Target, a large ribosomal subunit protein uL11 C-terminal domain-containing protein: MPVIVTVDTDTKDFKVEIGTPTVAALIAKETGIEKGSKMPGKEMAGDISFDSLVKVARLKMPSLKVKSLKSAVKTVIGTCVSMGISIDGKNPKEVLAEIDSGKYDDYLEKAT

Starting binder, an antibody Fv: VH: QVQLQESGPGLVKPSQTLSLTCSFSGFSLSTKYVELGWIRQPSGKGLEWLAYIDSDGDTEYNPSLKSRLTISKDTSKNQVSLKITSVTAADTAVYFCARDLRSSDAYWGQGTLVTVSS VL: DIQMTQSTSSLSASVGDRVTITCRASQRIYNFLAWYQQKPGKAVKLLIYYTNRLQSGVPSRFSGSGSGTDYTLTISSLQQEDFATYFCQQYYRRPLTFGQGTKLEIK

The site includes a target loop carrying Lys42, Glu43 and Met44, strand residues Gly46 and Asp47, a loop around Gly89 and Lys90, and a helix bearing Lys93 and Glu94. At the start, the light chain meets the loops and strand, while the heavy chain meets the helix.

Numbering is sequential along each chain. Binder residues are marked heavy or light, and all others belong to the target. Every structure and binding effect here is computed rather than measured.

## Variant 1

Problem: Could light Y50W with light R93K strengthen binding?

Solution: No, predicted binding falls sharply, and the starting design remains the incumbent. Light Tyr50 in CDR-L2 rests against Asp47 and Gly89, while light Arg93 in CDR-L3 forms a salt bridge with Glu43. Both changes look conservative, yet the variant cannot be placed reliably on the target, so its contacts offer no explanation.

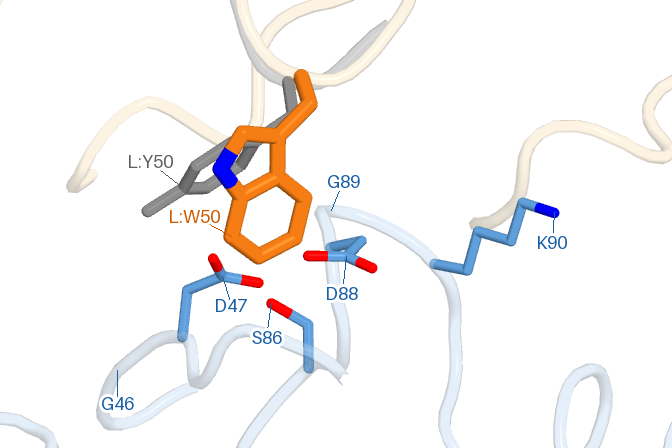
Light Y50W is overlaid on the earlier pose near Asp47 and Gly89, with the old side chain gray, the new one orange and target residues blue. Each close-up shows one of several predicted models, with close polar atoms joined by dashes; the text goes by what most predictions agree on, which may be fewer bonds.

## Variant 2

Problem: Which way does binding move with heavy S55T and light Y92R?

Solution: Steeply upward in the prediction, and both changes enter the incumbent. In CDR-L3, light Tyr92 hydrogen-bonds to Glu43. Arginine makes a salt bridge there, keeps the backbone pairing with Met44, and trades packing on that residue for a further hydrogen bond to its backbone. Heavy position 55 in CDR-H2 has no steady contact either way. Elsewhere, heavy Lys32 engages Glu94 and heavy Glu35 bonds to Asn91. Charge matching plausibly helps, though neither change is tested alone.

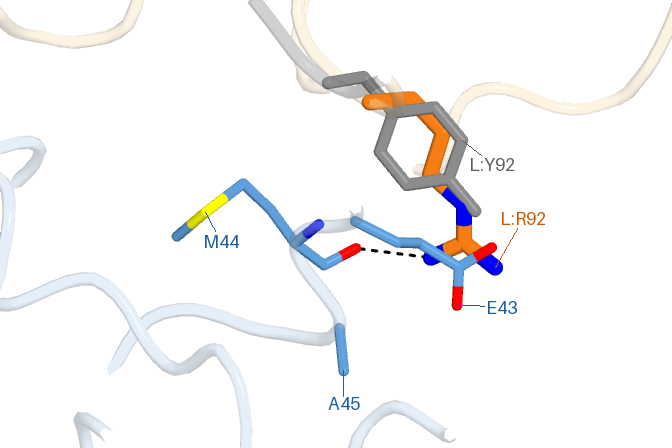
Light Y92R is shown with Glu43, Met44 and Ala45.

## Variant 3

Problem: True or false: heavy E60W with light Y91V alters binding very little?

Solution: False; modelled binding deteriorates greatly, and the incumbent stays. Heavy Glu60 in CDR-H2 forms a salt bridge with Lys42, which neutral tryptophan cannot reproduce. Light Tyr91 in CDR-L3 only grazes Met44. The lost charge is the likelier culprit, but no dependable bound structure emerges.

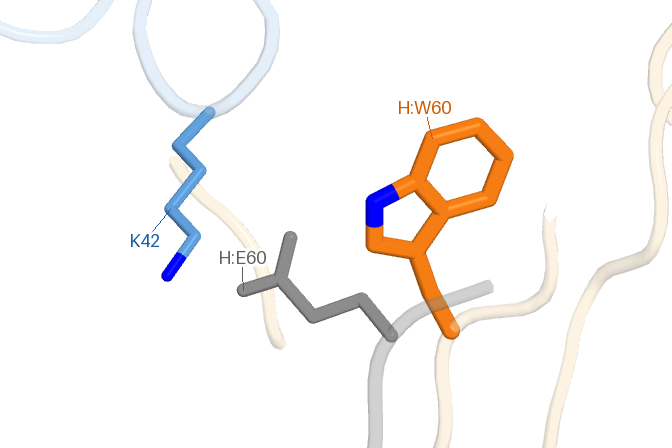
Heavy E60W is shown with Lys42.

## Variant 4

Problem: What is the binding outcome of light Y49S with light R92W?

Solution: A large predicted reduction, so neither is kept. Light Tyr49, a framework residue, lies against Gly89, and light Arg92 pairs with Glu43. Shrinking the first and neutralizing the second may loosen both target loops, although the variant's placement is uncertain.

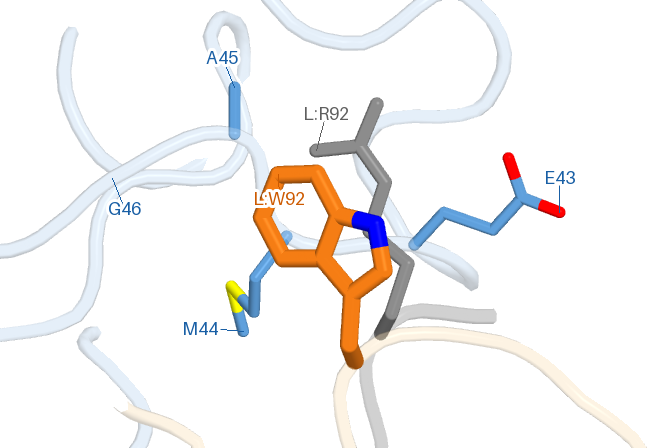
Light R92W appears with Glu43 through Gly46.

## Variant 5

Problem: Do heavy E60Y and heavy D105Y weaken the interaction?

Solution: Yes, it is predicted to weaken severely, and the incumbent stands. Heavy Asp105 in CDR-H3 sits near the similarly charged Glu94 and Glu98, so tyrosine might ease repulsion. However, replacing heavy Glu60 again removes the partner of Lys42. Without a trustworthy pose, that shared loss remains only a suspect.

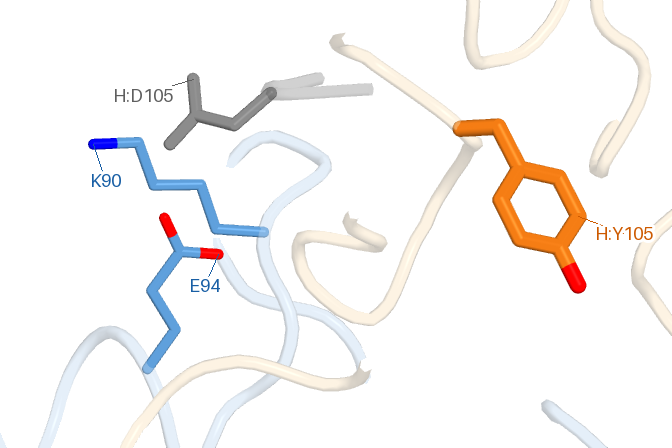
Heavy D105Y is overlaid on the earlier pose beside Lys90 and Glu94.

## Variant 6

Problem: Could light R92Y with light R94F boost binding?

Solution: No, predicted binding stays about level, and the incumbent is retained. Light Tyr92 exchanges the Glu43 salt bridge for a hydrogen bond and regains packing on Met44. Light Phe94, also in CDR-L3, loses arginine's bond to the Gly41 backbone but keeps its packing and backbone pairing with Lys42. Preserved backbone pairing at both positions may explain the tolerance, and light Arg92 appears replaceable in this setting.

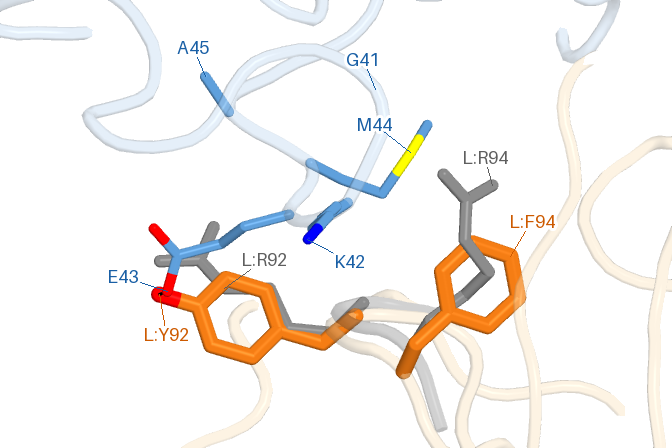
Light R92Y and light R94F appear with Gly41 through Ala45.

## Variant 7

Problem: In which direction do heavy S104F and light Y91F shift binding?

Solution: Downward in the model, so both are dropped. Heavy Phe104 in CDR-H3 keeps serine's backbone bond with Gly89 and adds packing from Asp88 to Lys90. Light position 91 still just brushes Met44. Meanwhile, heavy Ser103 loses its bond to Glu94 and light Tyr50 leaves Asp47, suggesting that new packing comes at a cost elsewhere.

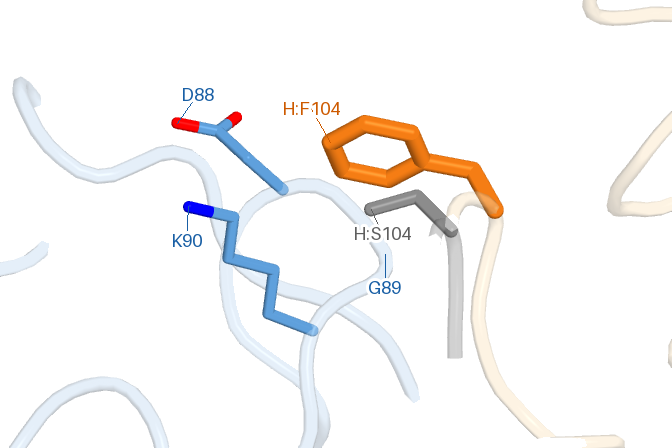
Heavy S104F is shown with Asp88, Gly89 and Lys90.

## Variant 8

Problem: True or false: light Y50K with light R93D leaves binding nearly unchanged?

Solution: False; computed binding is far poorer, and the incumbent holds. Light Lys50 scarcely reaches Asp47, where tyrosine packs, despite its complementary charge. Light Arg93 lies against Met39, Lys42 and Glu43 and bridges to the last, whereas aspartate makes only glancing contact. A short acid probably suits this position poorly.

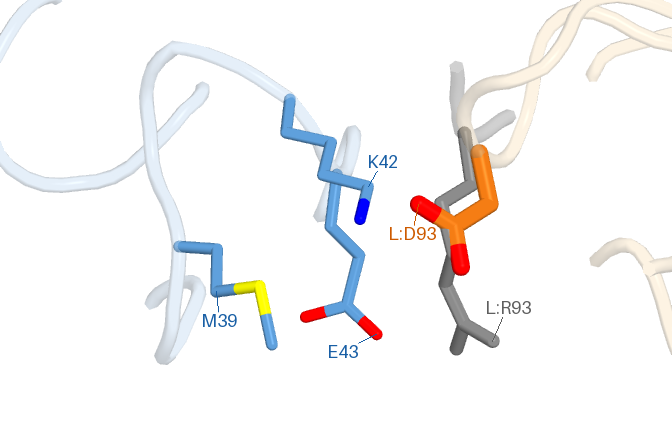
Light R93D is shown with Met39, Lys42 and Glu43.

## Variant 9

Problem: What happens to binding with heavy K32G and light Y91V?

Solution: A predicted improvement, and both changes join the incumbent. In CDR-H1, heavy Gly32 gives up lysine's salt bridge with Glu94 and merely skims Ala97. Light Val91, like tyrosine, hardly meets Met44. Those contacts do not explain the gain. It may be indirect, since heavy Arg102 in CDR-H3 now bonds to the Lys42 backbone and presses against Met44. Tolerance of light Y91V here also casts more suspicion on heavy E60W in variant 3.

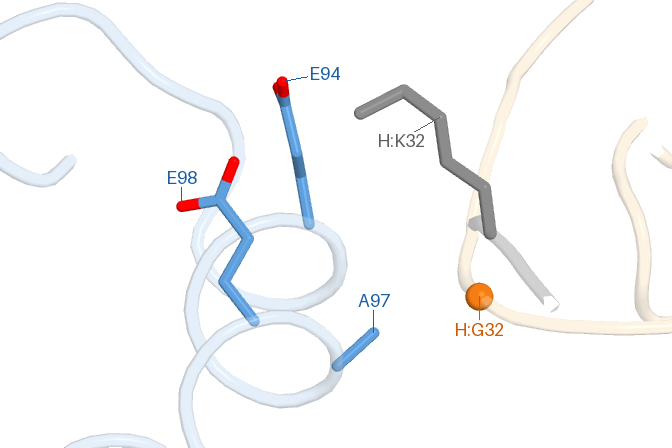
Heavy K32G appears with Glu94, Ala97 and Glu98.

## Variant 10

Problem: Do light F32S and light R92I loosen the interaction?

Solution: Yes, drastically in the prediction, and neither is kept. Light Phe32 in CDR-L1 covers Met44, Ala45 and Gly46, while light Arg92 engages Glu43 and the Met44 backbone. Serine lacks the ring's surface and isoleucine lacks arginine's polar end. Either could matter, as the bound arrangement is unresolved.

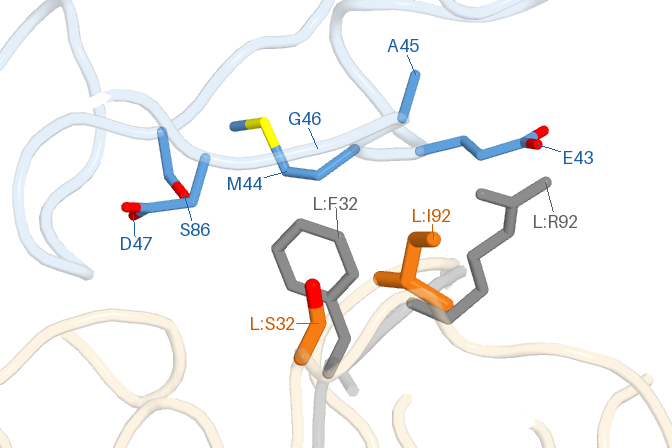
Light R92I and light F32S appear with Glu43 through Asp47 and Ser86.

## Variant 11

Problem: Could heavy E35D with light F32L raise affinity?

Solution: No, expected affinity falls, and the incumbent stays. Heavy Glu35 in CDR-H1 hydrogen-bonds to Asn91, but the shorter aspartate finds no steady partner. Light Leu32 still covers Met44 through Gly46. Lost reach is a reasonable explanation, though leucine may also substitute imperfectly for the ring.

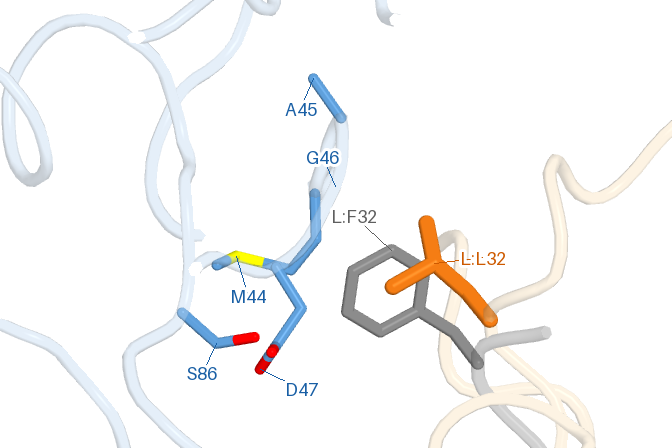
Light F32L is shown with Met44 through Asp47 and Ser86.

## Variant 12

Problem: Which way does binding go with heavy D54Q and heavy S103D?

Solution: Far downward by computation, so both are discarded. Heavy Ser103 in CDR-H3 hydrogen-bonds to Glu94. Aspartate instead leans on Lys90 and brings negative charge near Glu94, probably repelling it. Heavy position 54 in CDR-H2 loses a faint contact with Lys93, and heavy Glu35 releases Asn91.

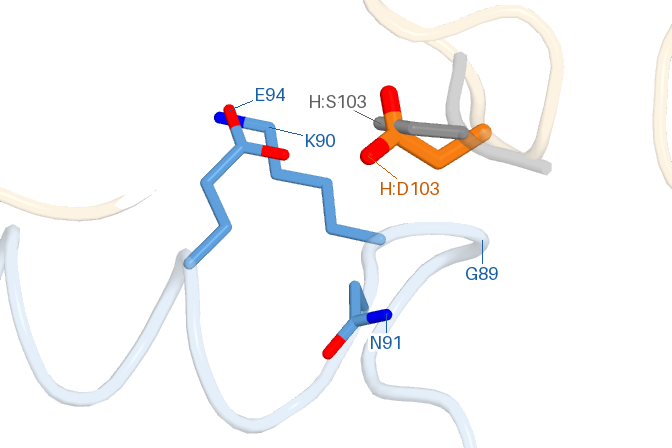
Heavy S103D appears with Gly89, Lys90, Asn91 and Glu94.

## Variant 13

Problem: True or false: heavy S103L with light F32N makes little difference to binding?

Solution: False; predicted binding drops steeply, and the incumbent remains. Heavy Leu103 trades the Glu94 hydrogen bond for packing from Gly89 to Asn91. Light Asn32 contacts Met44 and bonds to its backbone but leaves Ala45 and Gly46. Heavy Arg102 also loses its bonds to the Gly41 and Lys42 backbones, and heavy Asp105 its salt bridge with Lys90, suggesting wider disturbance of CDR-H3.

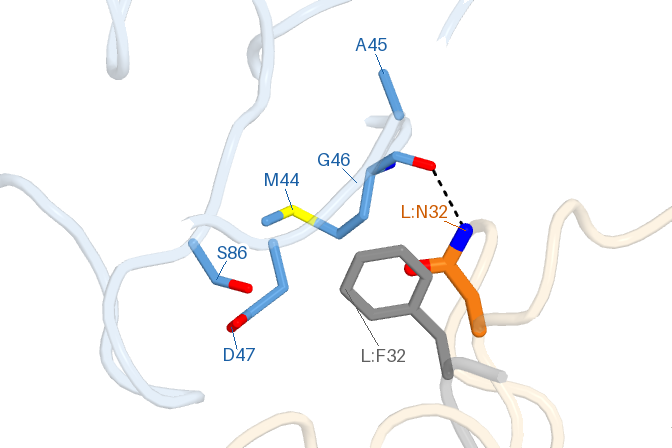
Light F32N is shown with Met44 through Asp47 and Ser86.

## Variant 14

Problem: What is the outcome of heavy Y33N with light F32V?

Solution: A large loss of modelled binding, so neither carries forward. Heavy Tyr33 in CDR-H1 rests on Lys93 and Glu94. Asparagine bonds to Asn91 instead, while heavy Glu35 loses that partner. Light Val32 retains only Met44 from the ring's footprint. Reduced coverage may hurt at either position.

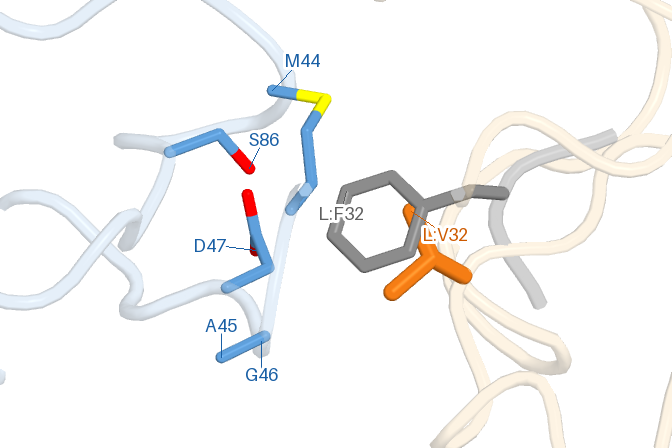
Light F32V appears with Met44 through Asp47 and Ser86.

## Variant 15

Problem: Do heavy D105K and light R93E weaken binding?

Solution: Yes, the predicted loss is large, and the incumbent stands. Heavy Lys105 turns like-charge encounters with Glu94 and Glu98 into salt bridges, but forfeits the Lys90 bridge and brings positive charge near target Lys90 and Lys103. Light Glu93 faces Glu43 with an acid where arginine forms a salt bridge. The new attractions apparently cannot offset these costs.

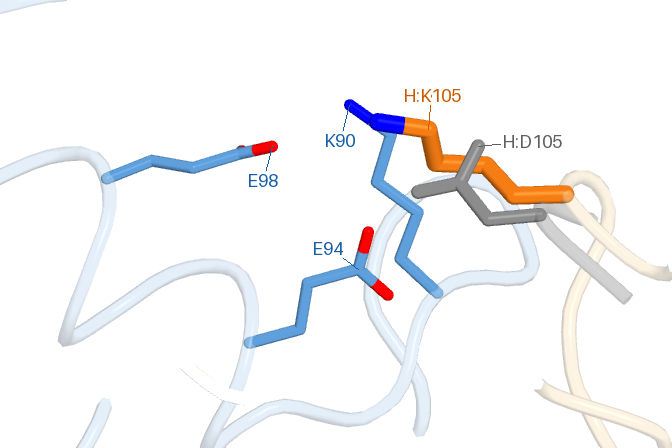
Heavy D105K is shown with Lys90, Glu94 and Glu98.

## Variant 16

Problem: Could heavy R102N with heavy S103W tighten binding?

Solution: No, binding is expected to decline, and neither is adopted. Heavy Asn102 loses arginine's hold on Met44 and the Gly41 and Lys42 backbones. Heavy Trp103 gives up the Glu94 bond while spreading across Met44, Ser86 and Lys90 through Pro92. Heavy Asp105 also loses its Lys90 bridge. Broader packing seems insufficient to replace these polar contacts.

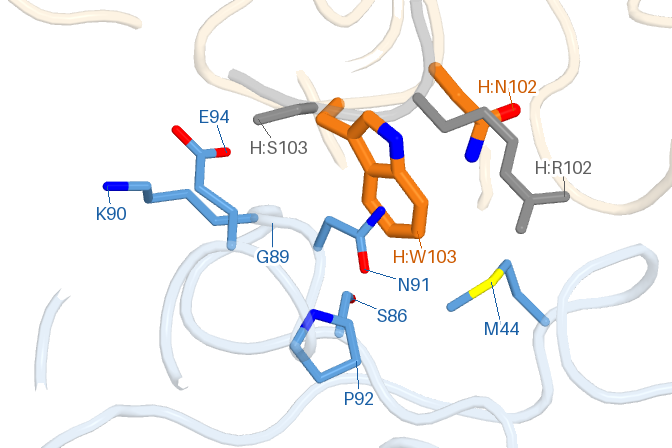
Heavy S103W and heavy R102N appear with Met44, Ser86, Gly89 through Pro92 and Glu94.

## The resulting design

The overall best design carries heavy K32G, heavy S55T, light Y91V and light Y92R. Its interface is confidently modelled, and its predicted binding is far better than at the start.

Final sequence: VH: QVQLQESGPGLVKPSQTLSLTCSFSGFSLSTGYVELGWIRQPSGKGLEWLAYIDTDGDTEYNPSLKSRLTISKDTSKNQVSLKITSVTAADTAVYFCARDLRSSDAYWGQGTLVTVSS VL: DIQMTQSTSSLSASVGDRVTITCRASQRIYNFLAWYQQKPGKAVKLLIYYTNRLQSGVPSRFSGSGSGTDYTLTISSLQQEDFATYFCQQVRRRPLTFGQGTKLEIK

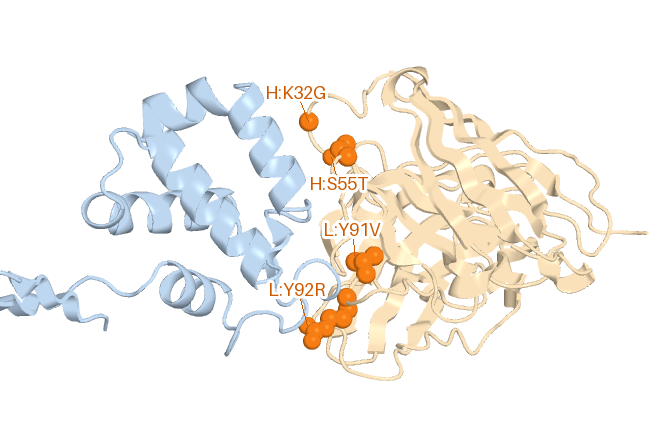
The whole final complex shows the target in pale blue, the binder in pale orange and side chains differing from the start as orange spheres.

What does this target want? Along Gly41 to Asp47, the predictions favor backbone pairing from light positions 92 and 94, supported by complementary charges: light Arg92 and light Arg93 at Glu43, heavy Glu60 at Lys42, and light Arg53 at Asp47. Light Tyr92 combined with light Phe94 does about as well. Heavy Arg102 supplies a long hydrogen-bond donor, while light Phe32 and light Tyr50 supply aromatic surface.

From Gly89 to Glu94, they favor rings at light Tyr49 and heavy Tyr33, glutamate's reach from heavy position 35 to Asn91, small serines at heavy positions 103 and 104, and heavy Asp105 beside Lys90. Smaller residues at heavy position 32 and light position 91 are favored together.

The predictions disfavor acids at light position 93 or heavy position 103, aromatics replacing heavy Glu60, bulk replacing the CDR-H3 serines, and shrinking the rings that pack against the target. Because every variant pairs its changes, these preferences for individual positions remain inferences.